Designing a minibinder against a plant peptidase S33-like domain

A site that combines an exposed β-strand edge with greasy helical surfaces poses a double chemical problem. The strand's backbone amides and carbonyls need hydrogen-bond partners in the right register, while the nonpolar side chains around them need to be covered without stranding a polar group away from water. Such a site was presented by the target here, a peptidase S33 tripeptidyl aminopeptidase-like C-terminal domain-containing protein from Pentapetalae.

Target sequence: MAAQFPEKMEKLVLCCAGVCLEEKDLEEGLFNVSDLNEALSILLPQTPERLRDLIKFSFAKPIGKWVPSFFLSDFIDVMCTDHLKEKRELLVAILEDRKLSNIPKITQSLLIIWGEEDKIFPLELGYRLKRHVGEEAKIVVIKNAGHAVNIEKSKDFMKHLKSFLFDSLTPHRPPSLLPLFDSLWS

Starting binder, 65 residues: MFYYRLLLRLKDDDDDDDMPVLIIIPEFGGREFAEKIADELLEYARENGIDTSRAELSFSIILFQ

Co-folded model of the target and the binder:
Amino acid sequence: MAAQFPEKMEKLVLCCAGVCLEEKDLEEGLFNVSDLNEALSILLPQTPERLRDLIKFSFAKPIGKWVPSFFLSDFIDVMCTDHLKEKRELLVAILEDRKLSNIPKITQSLLIIWGEEDKIFPLELGYRLKRHVGEEAKIVVIKNAGHAVNIEKSKDFMKHLKSFLFDSLTPHRPPSLLPLFDSLWS
Amino acid sequence: MFYYRLLLRLKDDDDDDDMPVLIIIPEFGGREFAEKIADELLEYARENGIDTSRAELSFSIILFQ
Repeated sequence: MAAQFPEKMEKLVLCCAGVCLEEKDLEEGLFNVSDLNEALSILLPQTPERLRDLIKFSFAKPIGKWVPSFFLSDFIDVMCTDHLKEKRELLVAILEDRKLSNIPKITQSLLIIWGEEDKIFPLELGYRLKRHVGEEAKIVVIKNAGHAVNIEKSKDFMKHLKSFLFDSLTPHRPPSLLPLFDSLWS
Repeated sequence: MFYYRLLLRLKDDDDDDDMPVLIIIPEFGGREFAEKIADELLEYARENGIDTSRAELSFSIILFQ
């Protein structure tokens, strides 16, 4: 069993996770970039230019080209420098040995959330994961959202998260108005 | 790009009941956003009658795989 998916977990939520990424996807290039070192420079940005690239690929409606470079430099200094060498080594290790058959069996109740316009991990990877797991997985695609769906469409993200985590704890009810009343709590 | 791993455990008073939930989300928004998600989930759980007085939360940054 893979340590990332402990069998003791009852519910699992995976948001835009590249679990089903395969080596062939890398050969075609991440975000149309075939050089792995260049792709890593975008994923772990250390210059304003590279942070603009990450924003461009992470959001359906990116604003990075309008943000002055000094704001981006400040953001990099605060948010993008922690554990950089370790993060880079982990990314390289994960990307180098990808086969779908190596993905551990997921037996937990699974919610897959994906931004429709994800340019880092295309939506097809979400559908690939759904097909791999089968009936225990539910997939939700959020329109007008990219890889950063959790912040770009945070209201829709939270709605689906709440429903998956807590509505399944509700005892079975006959067809009635009770489910409607539960939906009014949001 | 990395991910936040949010582990939420809702415990019964008897210690025998456990509902571990694992949530993997992109790193955007940092720890503050992950904490906001957890707070909102706990509030929603309370609104649905779930006891959160012994809830446990754990946050970490991971590469999901």

All structures here were predicted, and each edit's effect on binding was judged from the modelled interface, without any measurement.

In the starting model, the binder's second strand ran alongside target residues E10 to C15, pairing backbone to backbone. Its helix lay against the target helix that includes F157, M158, L161 and F166, and its two termini approached another target helix, around K87 and I94. Each round made one edit to the reference, meaning the best design up to that point.

Round 1. The edit E47L replaced an acid in the binder's helix with an aliphatic side chain. E47 had made no persistent contact with the target. The predicted call on E47L was no difference, and the starting design remained the reference. L47 found no lasting partner either. A hydrophobic side chain generally helps binding only when it has a surface to bury itself against, and this position apparently offered none.

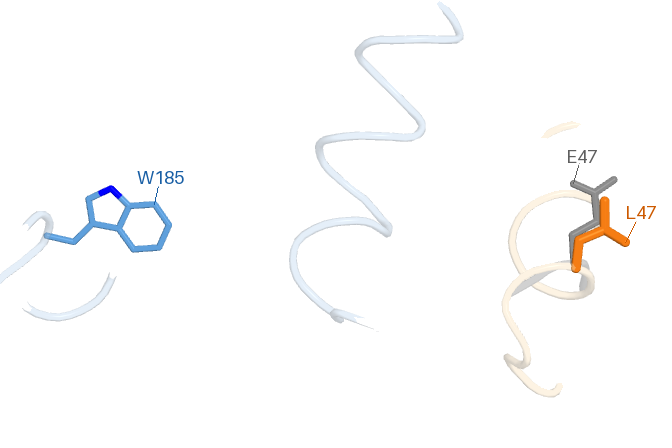
E47L near target W185, with the old side chain in gray, the new one in orange and target residues in blue. Dashes in these pictures mark polar contacts in a single prediction; only those that persist from model to model count as bonds in the text.

Round 2. Y3W enlarged an aromatic residue in the binder's first strand. Y3 had rested against target C16 and A17 and formed a hydrogen bond to the backbone of C16. With Y3W, the modelled complex seemed more loosely bound, so tyrosine stayed. W3 kept those interactions, added a hydrogen bond to the target's C15 backbone and reached F121, while binder M1 picked up target L43 and I120. The contacts do not explain the decline. The larger indole may have fitted less comfortably, but the safer lesson is that extra contacts need not mean a better interface.

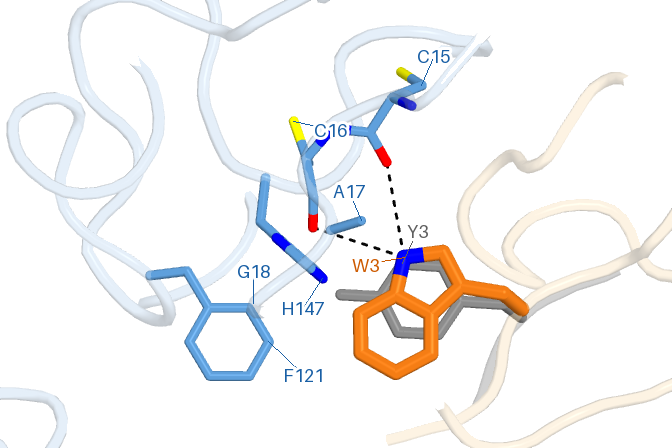
Y3W beside target C15, C16, A17 and F121.

Round 3. F2D put a carboxylate at the neighbouring position of the same strand, where F2 had leaned on target K87. The predicted affinity with F2D declined from the reference, and the edit was dropped. D2 formed a salt bridge with K87. Binder L63 shifted toward K87 and lost target I94, P26 gained target H147, and the backbone of F28 lost its hydrogen bond to target N150. Lysine offers a hydrocarbon stem as well as a charged tip, and covering that stem with a ring was probably worth more here than an ion pair competing with water.

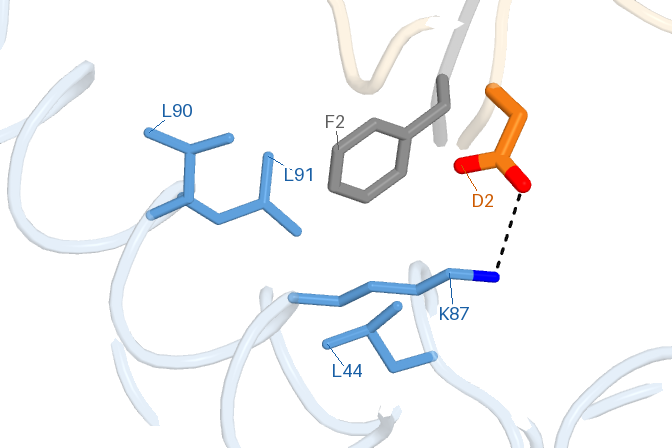
F2D with target L44, K87, L90 and L91.

Round 4. Y44D exchanged a ring for a short acid in the binder's helix. Y44 had lain across target K162 and F166. The predicted call on Y44D was worse, and the reference was unchanged. D44 still touched both residues, but no salt bridge with K162 appeared. Aspartate has much less surface with which to cover a phenylalanine, and it brought negative charge close to target D167. Either could account for the loss.

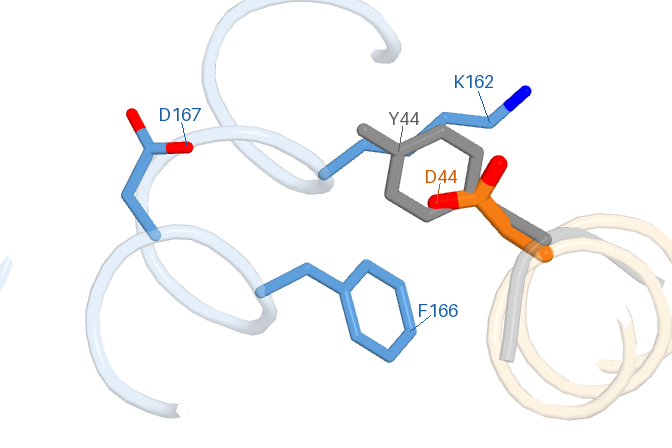
Y44D with target K162, F166 and D167.

Round 5. E47K reversed the charge at the helix position where glutamate had no regular target partner. With E47K, the modelled complex seemed just as tightly bound, and the edit was not adopted. K47 likewise stayed clear of the target. An acid, a base and an aliphatic residue had now performed about equally here, as expected of a position outside the interface.

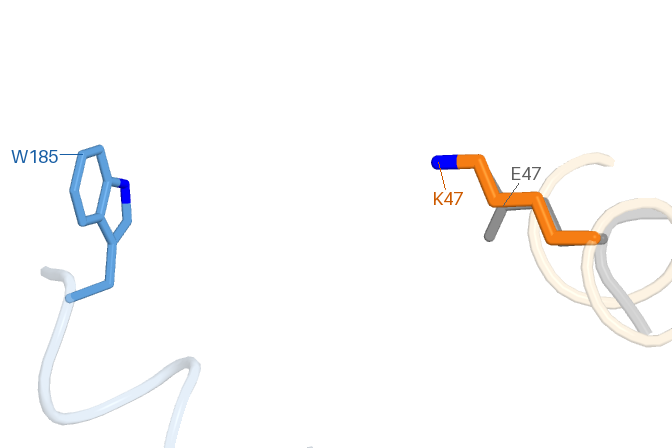
E47K in the vicinity of target W185.

Round 6. I50V removed a methylene group from a residue in the loop after the binder's helix. I50 had been in contact with target F166. The predicted affinity with I50V showed no real departure from the reference, which kept its isoleucine. V50 no longer reached F166 and only grazed target L169, while binder M1 gained target L43. Binder L10, L41, Y44 and A45 also surrounded F166, which may be why this peripheral contact could be spared.

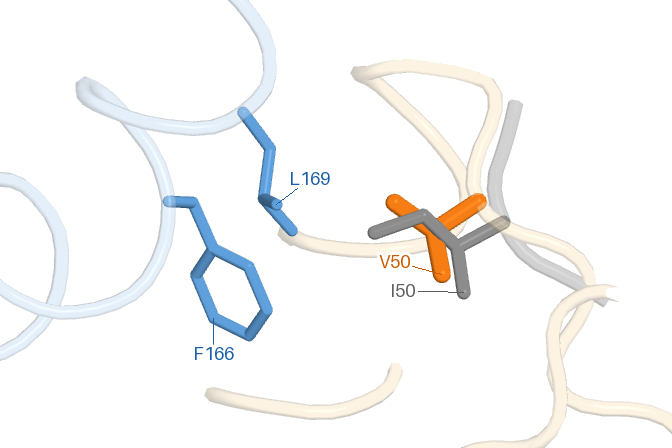
I50V beside target F166 and L169.

Round 7. Q65L made the binder's C-terminal side chain nonpolar. Q65 had touched target I94 and R98 and formed a hydrogen bond with R98. The predicted call on Q65L was better, and this design became the reference. L65 made a hydrogen bond to R98 through its backbone, and binder P26 gained contact with target H147. The leucine side chain showed no consistent packing in this model, so the contacts leave the gain largely unexplained. One possibility is that the nonpolar neighbourhood of I94 suited a hydrocarbon better than an amide, which is costly to strip of water.

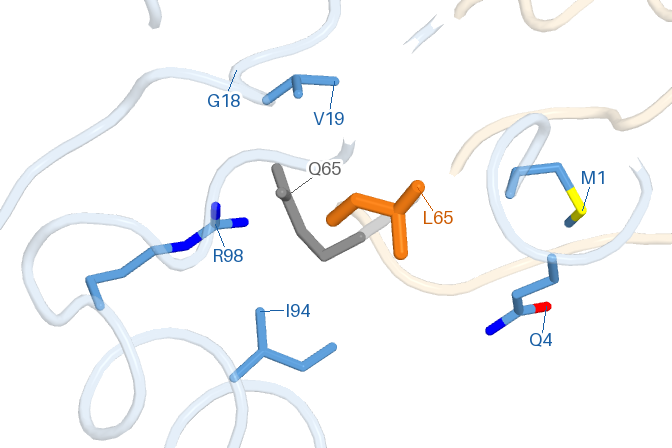
Q65L with target G18, V19, I94 and R98.

Round 8. L65P placed a ring-constrained residue at the same terminus, where leucine's main link had been its backbone hydrogen bond to target R98. With L65P, the modelled complex seemed about as tightly bound, and leucine was retained. P65 gave up that bond and settled against target I94, while binder L22 lost contact with target M9. The R98 bond therefore looked dispensable. Both leucine and proline lack a polar side chain, which fitted the idea that nonpolar character mattered here.

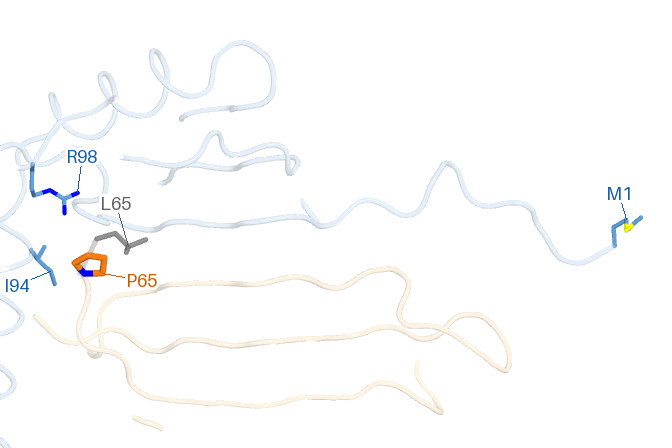
L65P with target I94 and R98.

Round 9. N48K introduced a long, positively charged side chain at the end of the binder's helix. N48 had only brushed target H172. The predicted affinity with N48K stayed level with the reference, so the edit was set aside. K48 formed a salt bridge with target D167, and the backbone hydrogen bond from binder F28 to target N150 was lost. An ion pair at the rim of an interface often yields little, since both charges are already well hydrated and a flexible lysine must be held still. That may have been the case here.

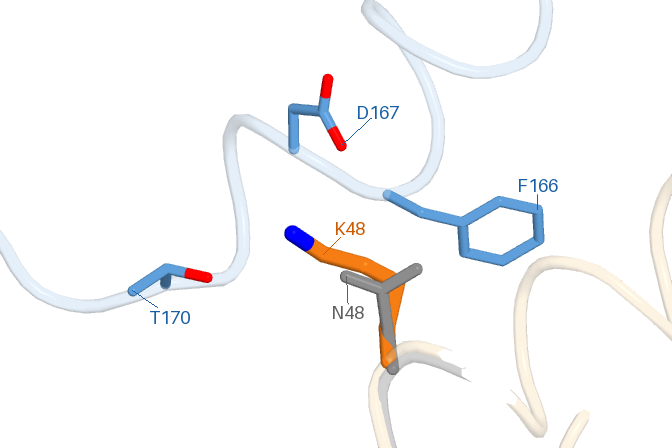
N48K with target F166, D167 and T170.

Round 10. L22T put a smaller, β-branched, polar residue in the binder's pairing strand. L22 had formed backbone hydrogen bonds with target K11 and V13, with side-chain contacts to L12 and, in the starting model, M9. The predicted call on L22T was better, and the design carrying L22T/Q65L became the reference. T22 preserved the backbone pairing and the L12 contact but did not touch M9. Binder L7 and P20 also came away from M9, P20 lost its backbone bond with target E10, and M19 gained target K11. Threonine favors extended backbone conformations, so it may have steadied the strand, or its smaller size may have let the neighbours reseat. The contacts alone did not establish the cause.

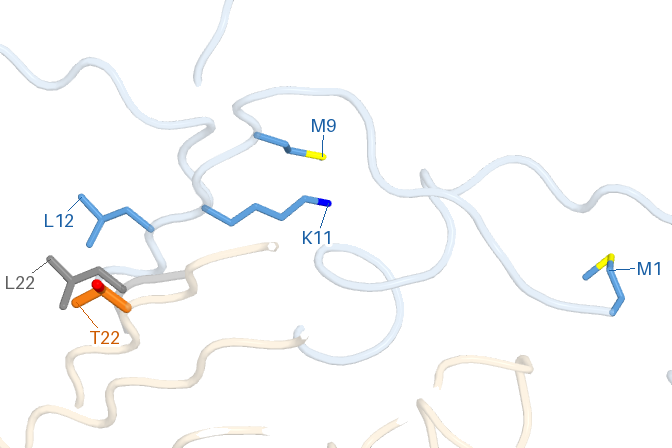
L22T with target M9, K11 and L12.

Round 11. D18E lengthened an acidic side chain at the start of the pairing strand. D18 had made only glancing contact with target F5 and M9. With D18E, the modelled complex seemed no more or less tightly bound, and aspartate stayed. E18 skimmed target F5 and K8, and the salt bridge between binder E40 and target K162 disappeared. The edit conserved charge at a marginal position, so a small effect was chemically reasonable. It also suggested that the E40 ion pair was not essential.

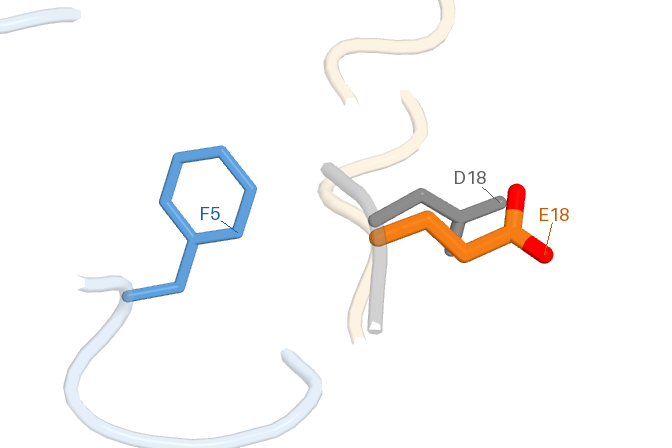
D18E near target F5.

Round 12. I23Q brought an amide into the middle of the pairing strand. I23 had nestled against target V13 and L161, where the target's strand met its helix. The predicted affinity with I23Q fell far below the reference, and the edit was rejected. Q23 still touched both residues, but distant interactions gave way: binder F28 lost its backbone bond to target N150, F33 lost S154, and L65 lost a backbone bond it had by then formed with target V19. Glutamine probably paid heavily for burial among hydrocarbons that could not satisfy its amide, and it lacks isoleucine's strand preference. Unlike its neighbour at position 22, this side chain appeared to belong to the hydrophobic core of the interface.

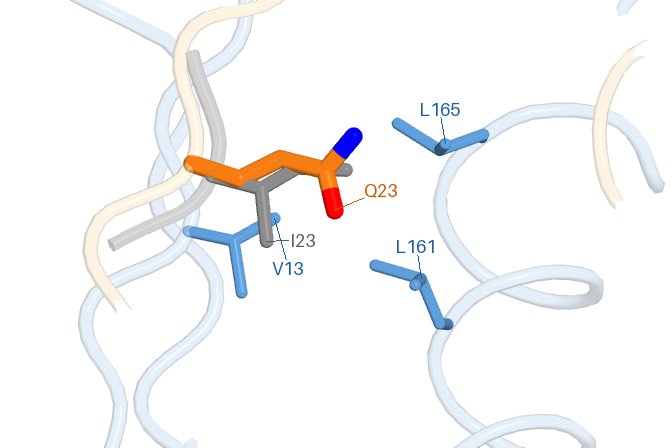
I23Q with target V13, L161 and L165.

Round 13. N48Q extended the amide at the end of the binder's helix by one methylene. In the current reference, N48 had no sustained target contact. The predicted call on N48Q was no difference, and the reference stood. Q48 made no sustained contact either, although binder L41 gained target K162. Together with N48K, this suggested an exposed position that was indifferent among the polar residues tried.

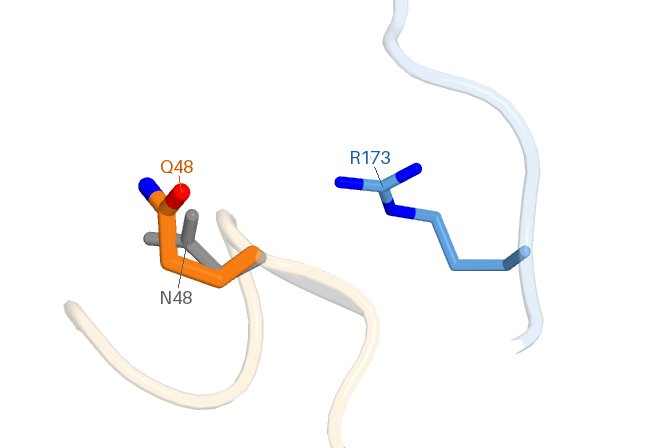
N48Q near target R173.

Round 14. L65I moved the branch point of the terminal side chain. In the current reference, L65 lay against target G18, I94, L95 and R98 and formed backbone hydrogen bonds with G18 and V19. With L65I, the modelled complex seemed just as tightly bound, so leucine was kept. I65 touched target G18, L21, I94, R98 and F121, and its backbone bonded to R98 instead. Leucine, proline and isoleucine had each sat differently with similar results, suggesting an accommodating patch that favored nonpolar character over any exact shape.

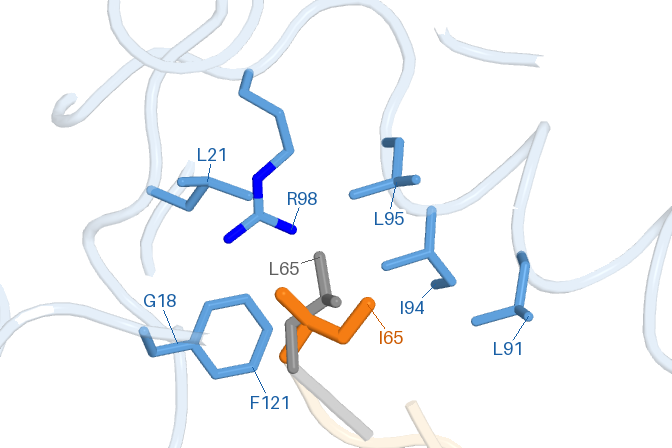
L65I among target G18, L21, I94, L95, R98 and F121.

Round 15. G29Y added a large aromatic side chain to the loop between the binder's pairing strand and helix. G29 had scarcely reached target I151. The predicted affinity with G29Y dropped below the reference, and glycine remained. Y29 found target F75 and binder L65 gained F121, but the backbones of P26 and F28 lost their hydrogen bonds to target N150, and F33 moved off that residue too. Glycine permits backbone angles that other residues resist, so tyrosine may have distorted the turn or crowded it against the target.

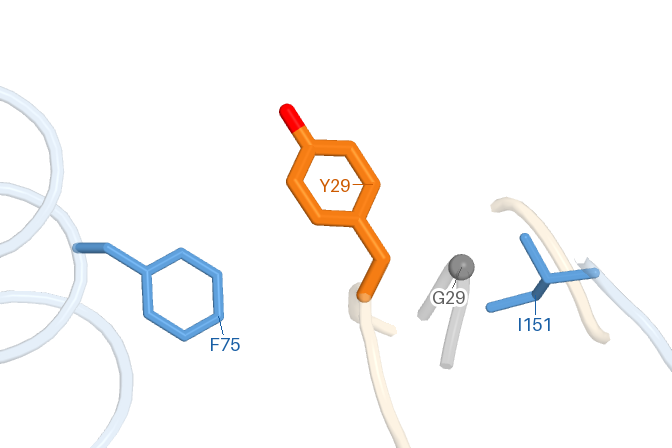
G29Y with target F75 and I151.

Round 16. F33T replaced a ring near the start of the binder's helix with a small polar side chain. F33 had covered target N150, I151 and S154. The predicted call on F33T was no difference, and the edit was not carried forward. T33 only brushed N150 and I151, binder P26 and F28 both lost their backbone bonds to N150, and L65 gained target F121. The contacts do not explain this tolerance, though the partly polar patch may have offered the ring little reward. The result also showed that losing the N150 bonds was unlikely to be the whole reason for the decline with G29Y.

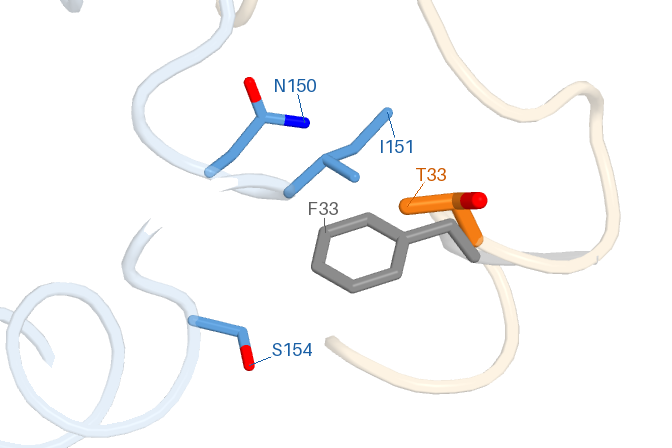
F33T with target N150, I151 and S154.

Round 17. F28M swapped the aromatic residue in the binder's loop for a flexible thioether. F28 had touched target S58, F59, H147, A148 and I151, with its backbone bonded to N150. With F28M, the modelled complex seemed about as tightly bound, and phenylalanine stayed. M28 kept A148 and I151 and reached target L54, giving up the rest. Binder P26 also lost its bond to N150, and L41 lost target F166. Methionine's pliable, nonpolar chain probably supplied enough alternative packing, so aromaticity did not seem necessary.

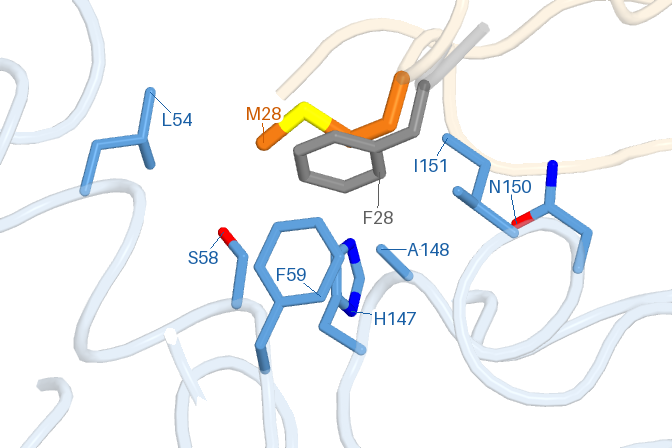
F28M with target L54, S58, F59, H147, A148, N150 and I151.

Round 18. L63F enlarged a nonpolar residue in the binder's third strand. L63 had rested on target L90, L91 and I94. The predicted affinity with L63F showed no appreciable departure from the reference, which was left as it was. F63 contacted the same residues. This helical face apparently had room for a ring but offered no extra reward for it.

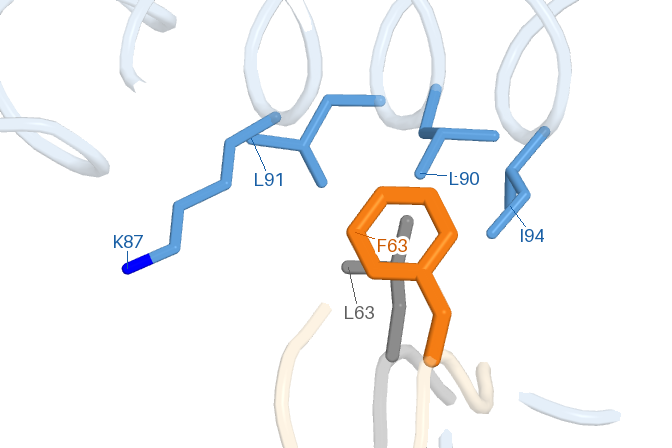
L63F with target K87, L90, L91 and I94.

The best design overall carried L22T/Q65L. It was predicted to bind far better than the starting design, and its interface was modelled with confidence.

Final binder: MFYYRLLLRLKDDDDDDDMPVTIIIPEFGGREFAEKIADELLEYARENGIDTSRAELSFSIILFL

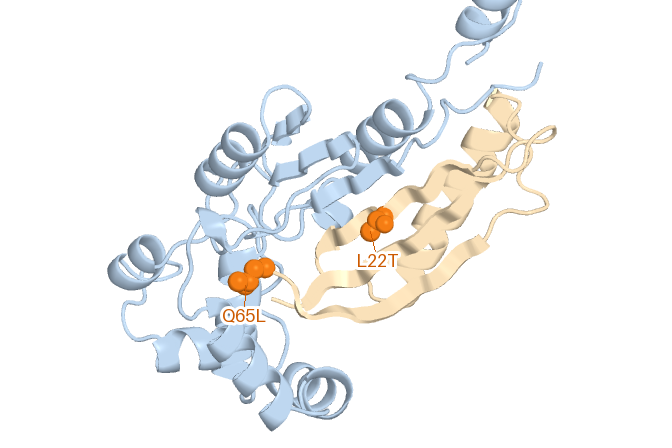
The whole final complex, with the target in pale blue, the binder in pale orange and the side chains that differ from the start as orange spheres.

For this target, the predictions favored a binder strand paired with the backbone of target K11, V13 and C15, with hydrophobic packing alongside it. Binder position 23 was the most sensitive one tested and called for a nonpolar side chain such as isoleucine against target V13 and L161, whereas position 22 did better with threonine than leucine. Binder V21, I24, I25, I37, L41 and F64 extended the nonpolar contact in the models, though no edit tested them. Rings were preferred to aspartate at position 2, over target K87, and at position 44, over K162 and F166. Position 3 favored tyrosine over tryptophan, position 29 glycine over tyrosine, and position 65 a nonpolar residue near target I94.

The models allowed more freedom elsewhere, accepting alternative nonpolar side chains at binder positions 28, 50 and 63, threonine at 33, and every substitution tried at 18, 47 and 48. They argued against burying an amide in the core, trading aromatic packing for a short acid, and adding bulk at position 3 or in the glycine turn.